# Shaping a minibinder against a PadR-family regulator

The starting design is a 78-residue minibinder that rests a helix, a loop and a strand against its target, a PadR-family DNA-binding transcriptional regulator from Streptomyces.

Starting design: GIFEGSVRIRTPDGREFEVTMTIEIEEDSELTEDEIKGLAYDQAFQIGYEDFKKYMKENNLPFDLEDFDFDLSVRRIQ

Target: MHLPPPPPPPAPPPPPPPVRPDLRAAVLLLLRERAYSGHQIVQELERRSLGMWRPRPGSVYPVLQQFEEQGLVRATGRQGSRLFHLTEEGVRHCDEGAREWGEPWDAWRETAHEGVPELYRQLTQLTGCVQQVGAVGSGAQVERASRLLARTRRELYLLLAEDDEKGAEGGAEEAQ

Modelled complex:
Amino acid sequence: MHLPPPPPPPAPPPPPPPVRPDLRAAVLLLLRERAYSGHQIVQELERRSLGMWRPRPGSVYPVLQQFEEQGLVRATGRQGSRLFHLTEEGVRHCDEGAREWGEPWDAWRETAHEGVPELYRQLTQLTGCVQQVGAVGSGAQVERASRLLARTRRELYLLLAEDDEKGAEGGAEEAQ
Amino acid sequence: GIFEGSVRIRTPDGREFEVTMTIEIEEDSELTEDEIKGLAYDQAFQIGYEDFKKYMKENNLPFDLEDFDFDLSVRRIQ
Repeated sequence: MHLPPPPPPPAPPPPPPPVRPDLRAAVLLLLRERAYSGHQIVQELERRSLGMWRPRPGSVYPVLQQFEEQGLVRATGRQGSRLFHLTEEGVRHCDEGAREWGEPWDAWRETAHEGVPELYRQLTQLTGCVQQVGAVGSGAQVERASRLLARTRRELYLLLAEDDEKGAEGGAEEAQ
Repeated sequence: GIFEGSVRIRTPDGREFEVTMTIEIEEDSELTEDEIKGLAYDQAFQIGYEDFKKYMKENNLPFDLEDFDFDLSVRRIQ
């Protein structure tokens, strides 16, 4: 999730498109490795994707429910300590699809520059800091944080404009 | 501890169904914080989904689970 900054005058290049990993395949592949709770699945997908993918619990639990109703998954334990396992049919289903699915938590890598995961990790941490300032900061701290964010936004746009100018010079060399 | 849970479900025709509940989790010293939160999520979903299923059945509304958008949240309150 991105906080909406004030719109900048120049249009920056778009960020890499949001990755749309195959959640259903990802859940089956994790369960092929070992049993997980629904919450553990959410956490593991975030970990394997380096933070680029954090499926909501509201997306994961219905998928598990569907798989259970389809006989691909079963739960053991009771009352909030439910671990999900593939059934024999689930294992067969997973093995038949595994080659096609690859590793869905890595899907962002096909469209992202290799530095983008760290860039987004920093944005996530910054969001947390801003929320803390808004929740417990003094009026003066809030005002200073706002100015810091505005300066940062402007500097990021200038960074992108600089690269456009260099790219334009390179493109003028022709036939590239 | 005690958690407040919420399951909000948006139907394909734009209606919204919401269940809120209070969840008590017995916190064994062997459980990590992540495990305790996971117990709360699992219970919240089970309670909300059962209530949703009852509502859909009582109103003769067949459903395919993948057609619905679920939003789950839990928050420790004690």

On the binder's helix, Tyr41, Asp42 and Phe45 surround target Tyr61, while Asp34 and Tyr49 hydrogen-bond to target Gln43 and Glu69, respectively. The binder's loop sets Leu65 against target Pro62, Gln65 and Gln66, and its third strand runs past target Arg56, Pro57 and Gly58.

All structures and binding changes here are computed, with no measurement to confirm them. Each mutant is made from, and compared with, the template: the best design so far.

## 1. Y41L

What happens when a helix tyrosine becomes leucine?

Prediction: Computed binding goes up, and Y41L joins the template. Binder Tyr41 lay against target His39, Pro57 and Tyr61; leucine keeps only Pro57. Binder Asp34 loses its bond to target Gln43, but the binder's Asp42 and Gly38 backbone now hydrogen-bond to target His39. The smaller side chain may let the helix settle against that histidine.

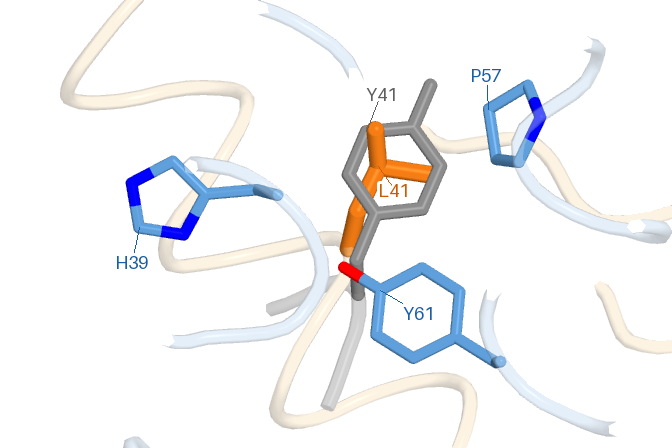
Y41L beside target His39, Pro57 and Tyr61, with the old side chain gray, the new one orange and target residues blue. The close-ups each come from a single predicted structure, whose polar contacts are dashed; some don't hold up in repeat predictions, and the text doesn't count them.

## 2. L39I

Does trading a helix leucine for its isomer matter?

Prediction: Computed binding holds about level, so the template stays. Binder Leu39 rests on target His39, whereas isoleucine only grazes His39 and Gly80. That packing seems to contribute little.

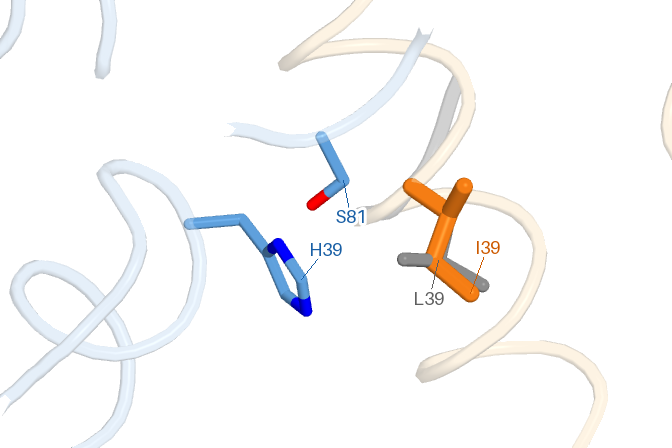
L39I near target His39 and Ser81.

## 3. D34F/Y49M/L65V

How do these three nonpolar replacements fare?

Prediction: Computed binding goes down sharply. The binder shifts, and its Phe34 meets target His39 and Gln43. Its Met49 lacks tyrosine's hydroxyl and loses the hydrogen bond to target Glu69, while its Val65 touches target Pro62 instead of Gln65 and Gln66. No single mutation can be blamed.

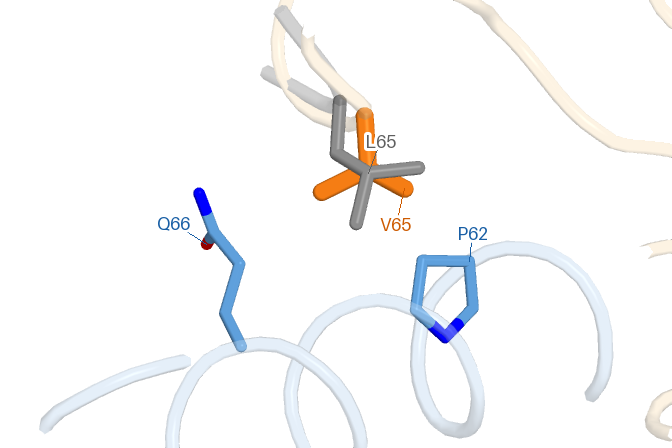
L65V near target Pro62 and Gln66, with the old binder laid onto the new pose.

## 4. G38Q

What if a helix glycine gains a side chain?

Prediction: Down goes computed binding, by a wide margin. The backbone of binder Gly38 hydrogen-bonded to target His39. Glutamine may crowd this close approach, but the mutant cannot be placed reliably.

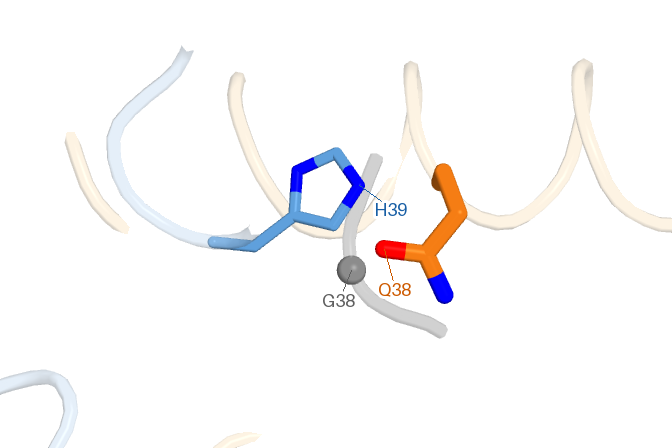
G38Q beside target His39.

## 5. L65K

What does a positive charge in the loop do?

Prediction: Computed binding goes down steeply. Binder Lys65 forms a salt bridge with target Glu69 but gives up leucine's packing against target Gln65 and Gln66. Binder Gly38 and Asp42 also lose their hydrogen bonds to target His39. The new charge pair apparently cannot repay these losses.

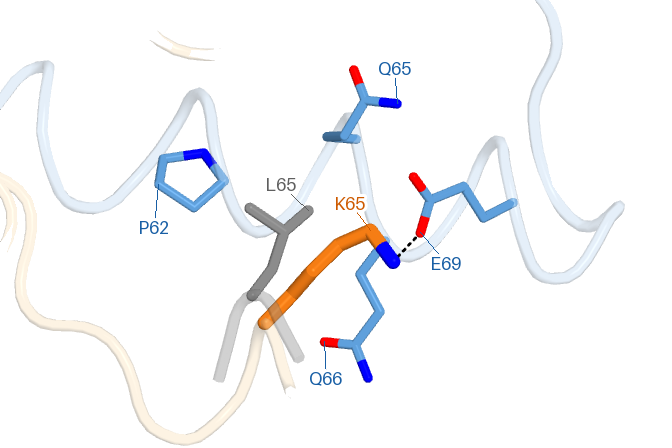
L65K among target Pro62, Gln65, Gln66 and Glu69.

## 6. E35L

How does leucine compare with a helix glutamate?

Prediction: This mutation sends computed binding far down. Binder Glu35 only brushed target His39, and leucine finds no lasting partner, so local contacts explain little. The effect may be indirect, since binder Gly38 and Asp42 again lose their bonds to that histidine.

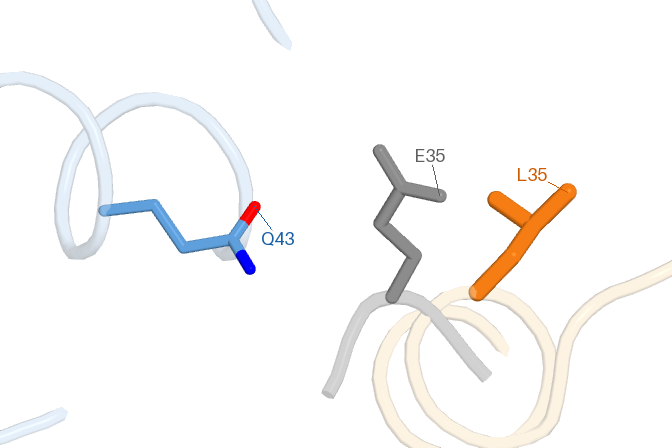
E35L with target Gln43.

## 7. F45N/L65Q/F70Y

What follows when three hydrophobic residues become more polar?

Prediction: Computed binding goes down a long way. Binder Asn45 keeps target Tyr61 but no longer reaches Pro62 or Gln65. The new loop glutamine retains only target Gln66, and binder Tyr70 loses a backbone bond to target Arg56. Bonds to target His39 also disappear. Thinner packing plausibly contributes, though the mutations' effects are inseparable.

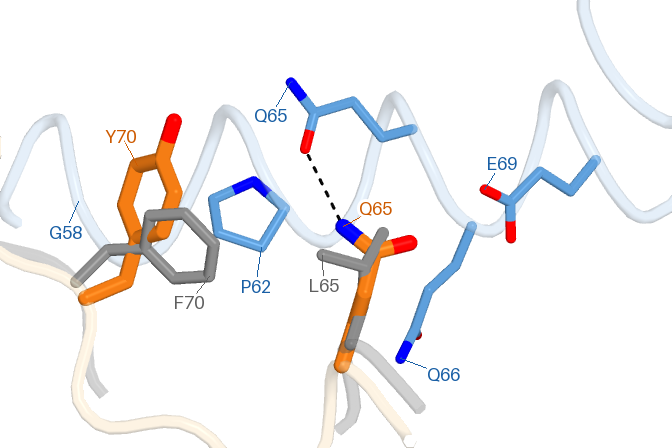
F70Y and L65Q with target Gly58, Pro62, Gln65, Gln66 and Glu69.

## 8. L41N/L65F/E66P

How does changing helix and loop together turn out?

Prediction: Computed binding goes down heavily. Binder Phe65 keeps leucine's partners, but Asn41 lets go of target Pro57. Binder Pro66 loses glutamate's salt bridge to target Arg24 and its contact with target Gln66. Which change matters most is unresolved.

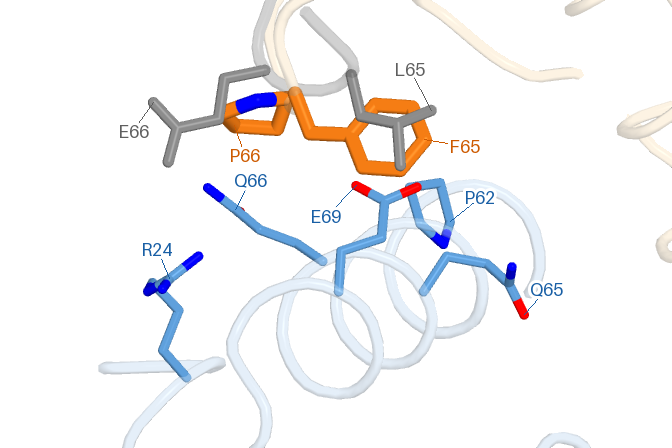
L65F and E66P with target Arg24, Pro62, Gln65, Gln66 and Glu69.

## 9. D34N/E66Y/F70Y

What if two acids turn neutral and a phenylalanine gains a hydroxyl?

Prediction: The combination takes computed binding far down. In the template, binder Glu66 pairs with target Arg24, and binder Phe70 covers target Gly58 and Pro62. Either contact could suffer, but no dependable arrangement emerges to show it.

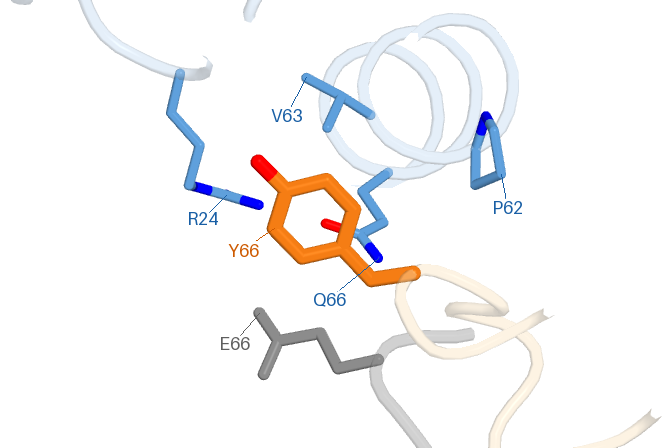
E66Y laid onto the template's pose, near target Arg24, Pro62, Val63 and Gln66.

## 10. E35K/L41R/D42E

How do three long, charged side chains fare on the helix?

Prediction: Computed binding goes down greatly. Binder Asp42 hydrogen-bonded to target Ser37, His39 and Tyr61. Glutamate might overshoot these partners, and arginine might suit target Pro57 less than leucine does. Both ideas are tentative, because the mutant's placement is uncertain.

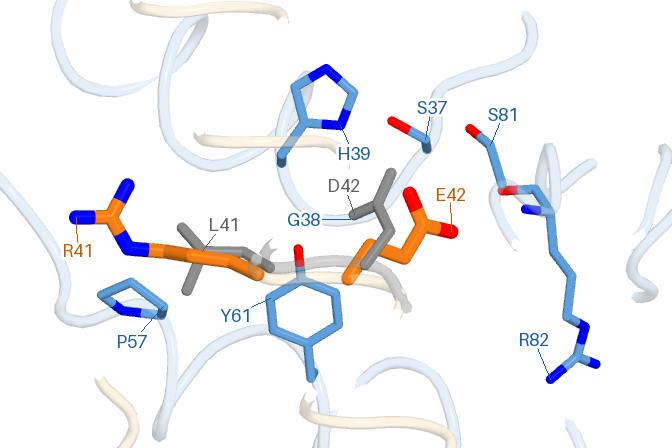
D42E and L41R laid onto the template's pose, near target Ser37, His39, Pro57 and Tyr61.

## 11. E35D/D69P/L72M

What comes of a shorter helix acid and two strand mutations?

Prediction: Computed binding goes far down. No trustworthy pose is available to explain why. Binder Leu72 lay against target Pro57 and Tyr61, while binder Asp69 had no stable partner. Proline, lacking a backbone NH, could disturb the strand itself.

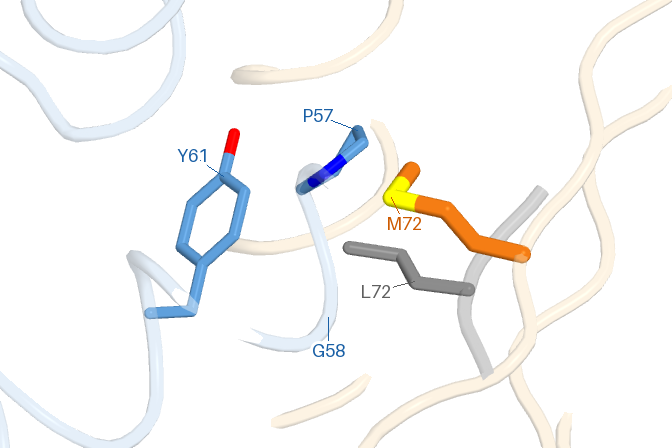
L72M laid onto the template's pose, near target Pro57, Gly58 and Tyr61.

## 12. D42W

What happens when tryptophan replaces a helix aspartate?

Prediction: The swap drives computed binding sharply down. Binder Trp42 packs against target Tyr61 and Phe84, but aspartate's hydrogen bonds vanish. The binder shifts, and its Gln46 loses a bond to target Arg82. This spot seems to prefer a small polar group to bulk.

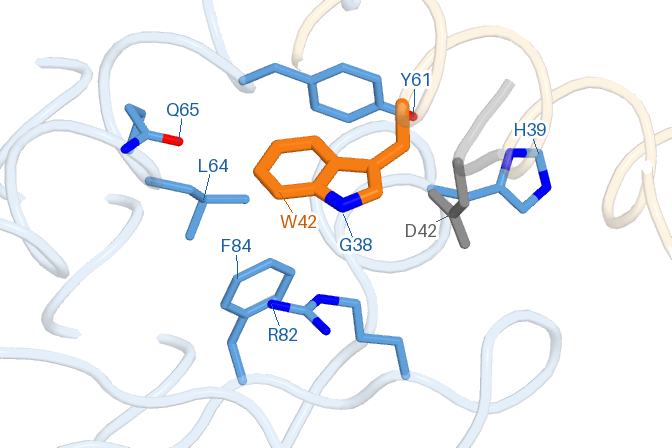
D42W among target His39, Tyr61, Arg82 and Phe84.

## 13. L39Q

Does polarity matter at binder position 39?

Prediction: Computed binding barely moves, and the template is kept. Glutamine gives up leucine's packing and merely skims target His39, Gly80 and Ser81. Together with L39I, this suggests a tolerant position.

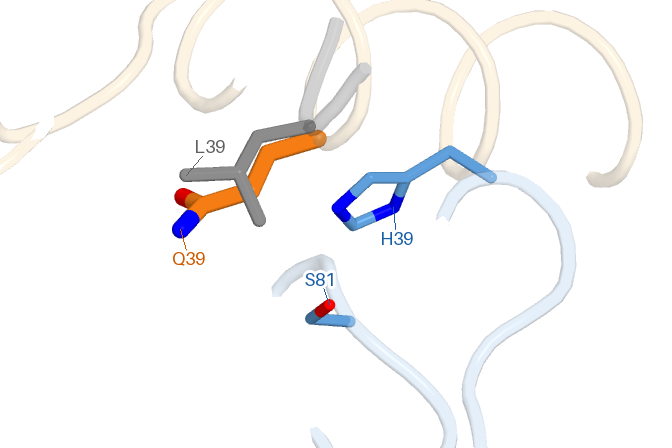
L39Q near target His39 and Ser81.

## 14. K37Y/L39I/F45W

What do two aromatic replacements and an isoleucine do to the helix?

Prediction: Computed binding goes up, and all three mutations enter the template. Binder Tyr37 reaches target His39, where lysine made no lasting contact, and binder Ile39 moves onto target Gly80 and Ser81. Binder Trp45 keeps phenylalanine's packing against target Tyr61, Pro62 and Gln65 and adds a hydrogen bond to that glutamine, as its ring NH allows.

Target His39 loses its bonds to binder Gly38 and Asp42 but gains one to binder Asp34, so those earlier bonds appear replaceable. L39I alone changed little, which hints at the aromatics without isolating either.

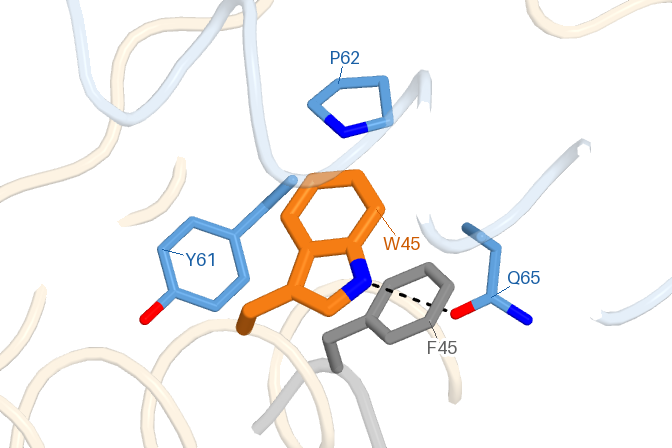
F45W against target Tyr61, Pro62 and Gln65.

## 15. E33P/E66P/L72M

How does the template respond to two prolines and a methionine?

Prediction: Computed binding stays about the same, and nothing is carried forward. Binder position 33 remains out of contact. Binder Pro66 loses the salt bridge to target Arg24 but still touches target Gln66, while binder Met72 keeps target Pro57 and Tyr61 and adds Gly58. E66P and L72M, both in earlier losing combinations, are tolerated here.

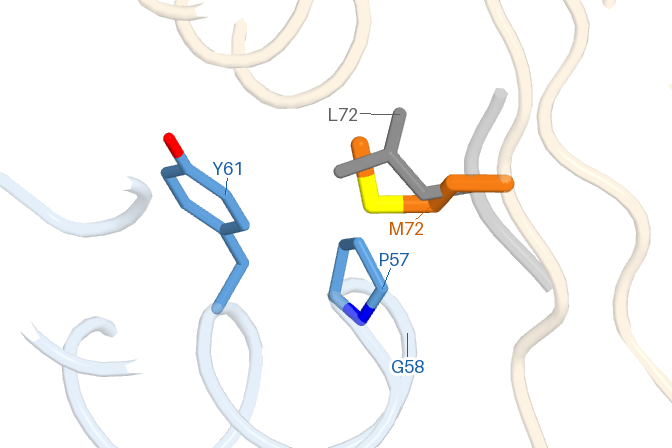
L72M with target Pro57, Gly58 and Tyr61.

## 16. L72H

What if the strand leucine becomes histidine?

Prediction: Computed binding goes down. Binder His72 touches target Pro57 and Tyr61 just as leucine did, so the contacts alone give no reason. A polar ring probably suits this nonpolar patch less well.

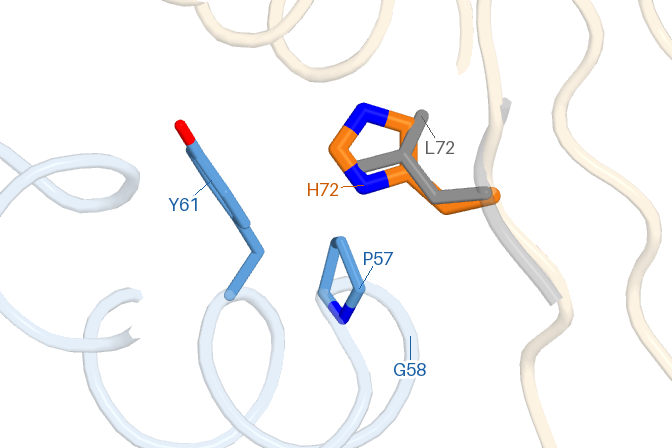
L72H with target Pro57, Gly58 and Tyr61.

## 17. R15Y

Does a tyrosine on the second strand make a difference?

Prediction: Computed binding is essentially unchanged, and the template stands. Neither arginine nor tyrosine at binder position 15 holds a contact with the target.

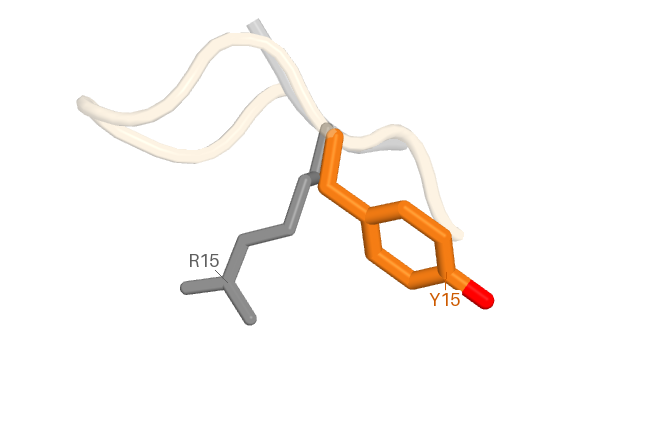
R15Y, with no target residue near enough to draw.

## What this target wants from a binder

The best design carries K37Y/L39I/Y41L/F45W. Its computed binding is far above that of the start, and its interface is predicted with confidence.

Final design: GIFEGSVRIRTPDGREFEVTMTIEIEEDSELTEDEIYGIALDQAWQIGYEDFKKYMKENNLPFDLEDFDFDLSVRRIQ

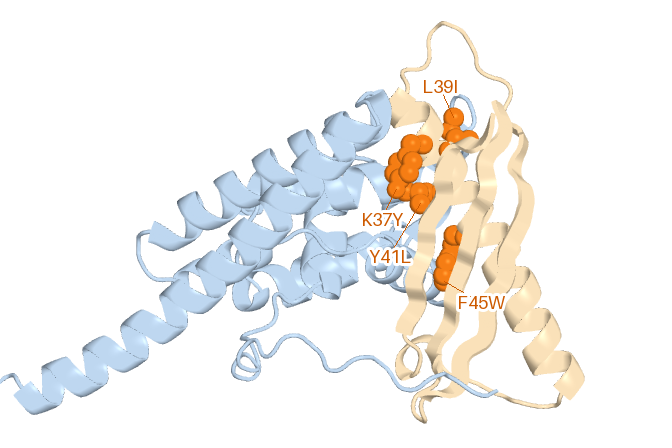
The final complex, with the target pale blue, the binder pale orange and the mutated side chains as orange spheres.

The predictions favor hydrophobic cover over target Pro57, Tyr61 and Pro62. On the binder, that means leucine over tyrosine at 41, a large aromatic at 45 and a nonpolar chain at 72, alongside Phe70, which was changed only in combinations. They also favor leucine at binder position 65, against target Gln65 and Gln66.

Near target His39, the preferred helix keeps tiny Gly38, short, hydrogen-bonding Asp42 and, for unclear reasons, Glu35. Binder Asp34 and Tyr37 engage that histidine, and binder Tyr49 bonds to target Glu69, though their separate contributions are untested. Binder positions 15 and 39 accept the replacements tried.

The predictions argue against bulk at binder positions 38 and 42, leucine at 35, histidine at 72, and trading the packing at 65 for a salt bridge.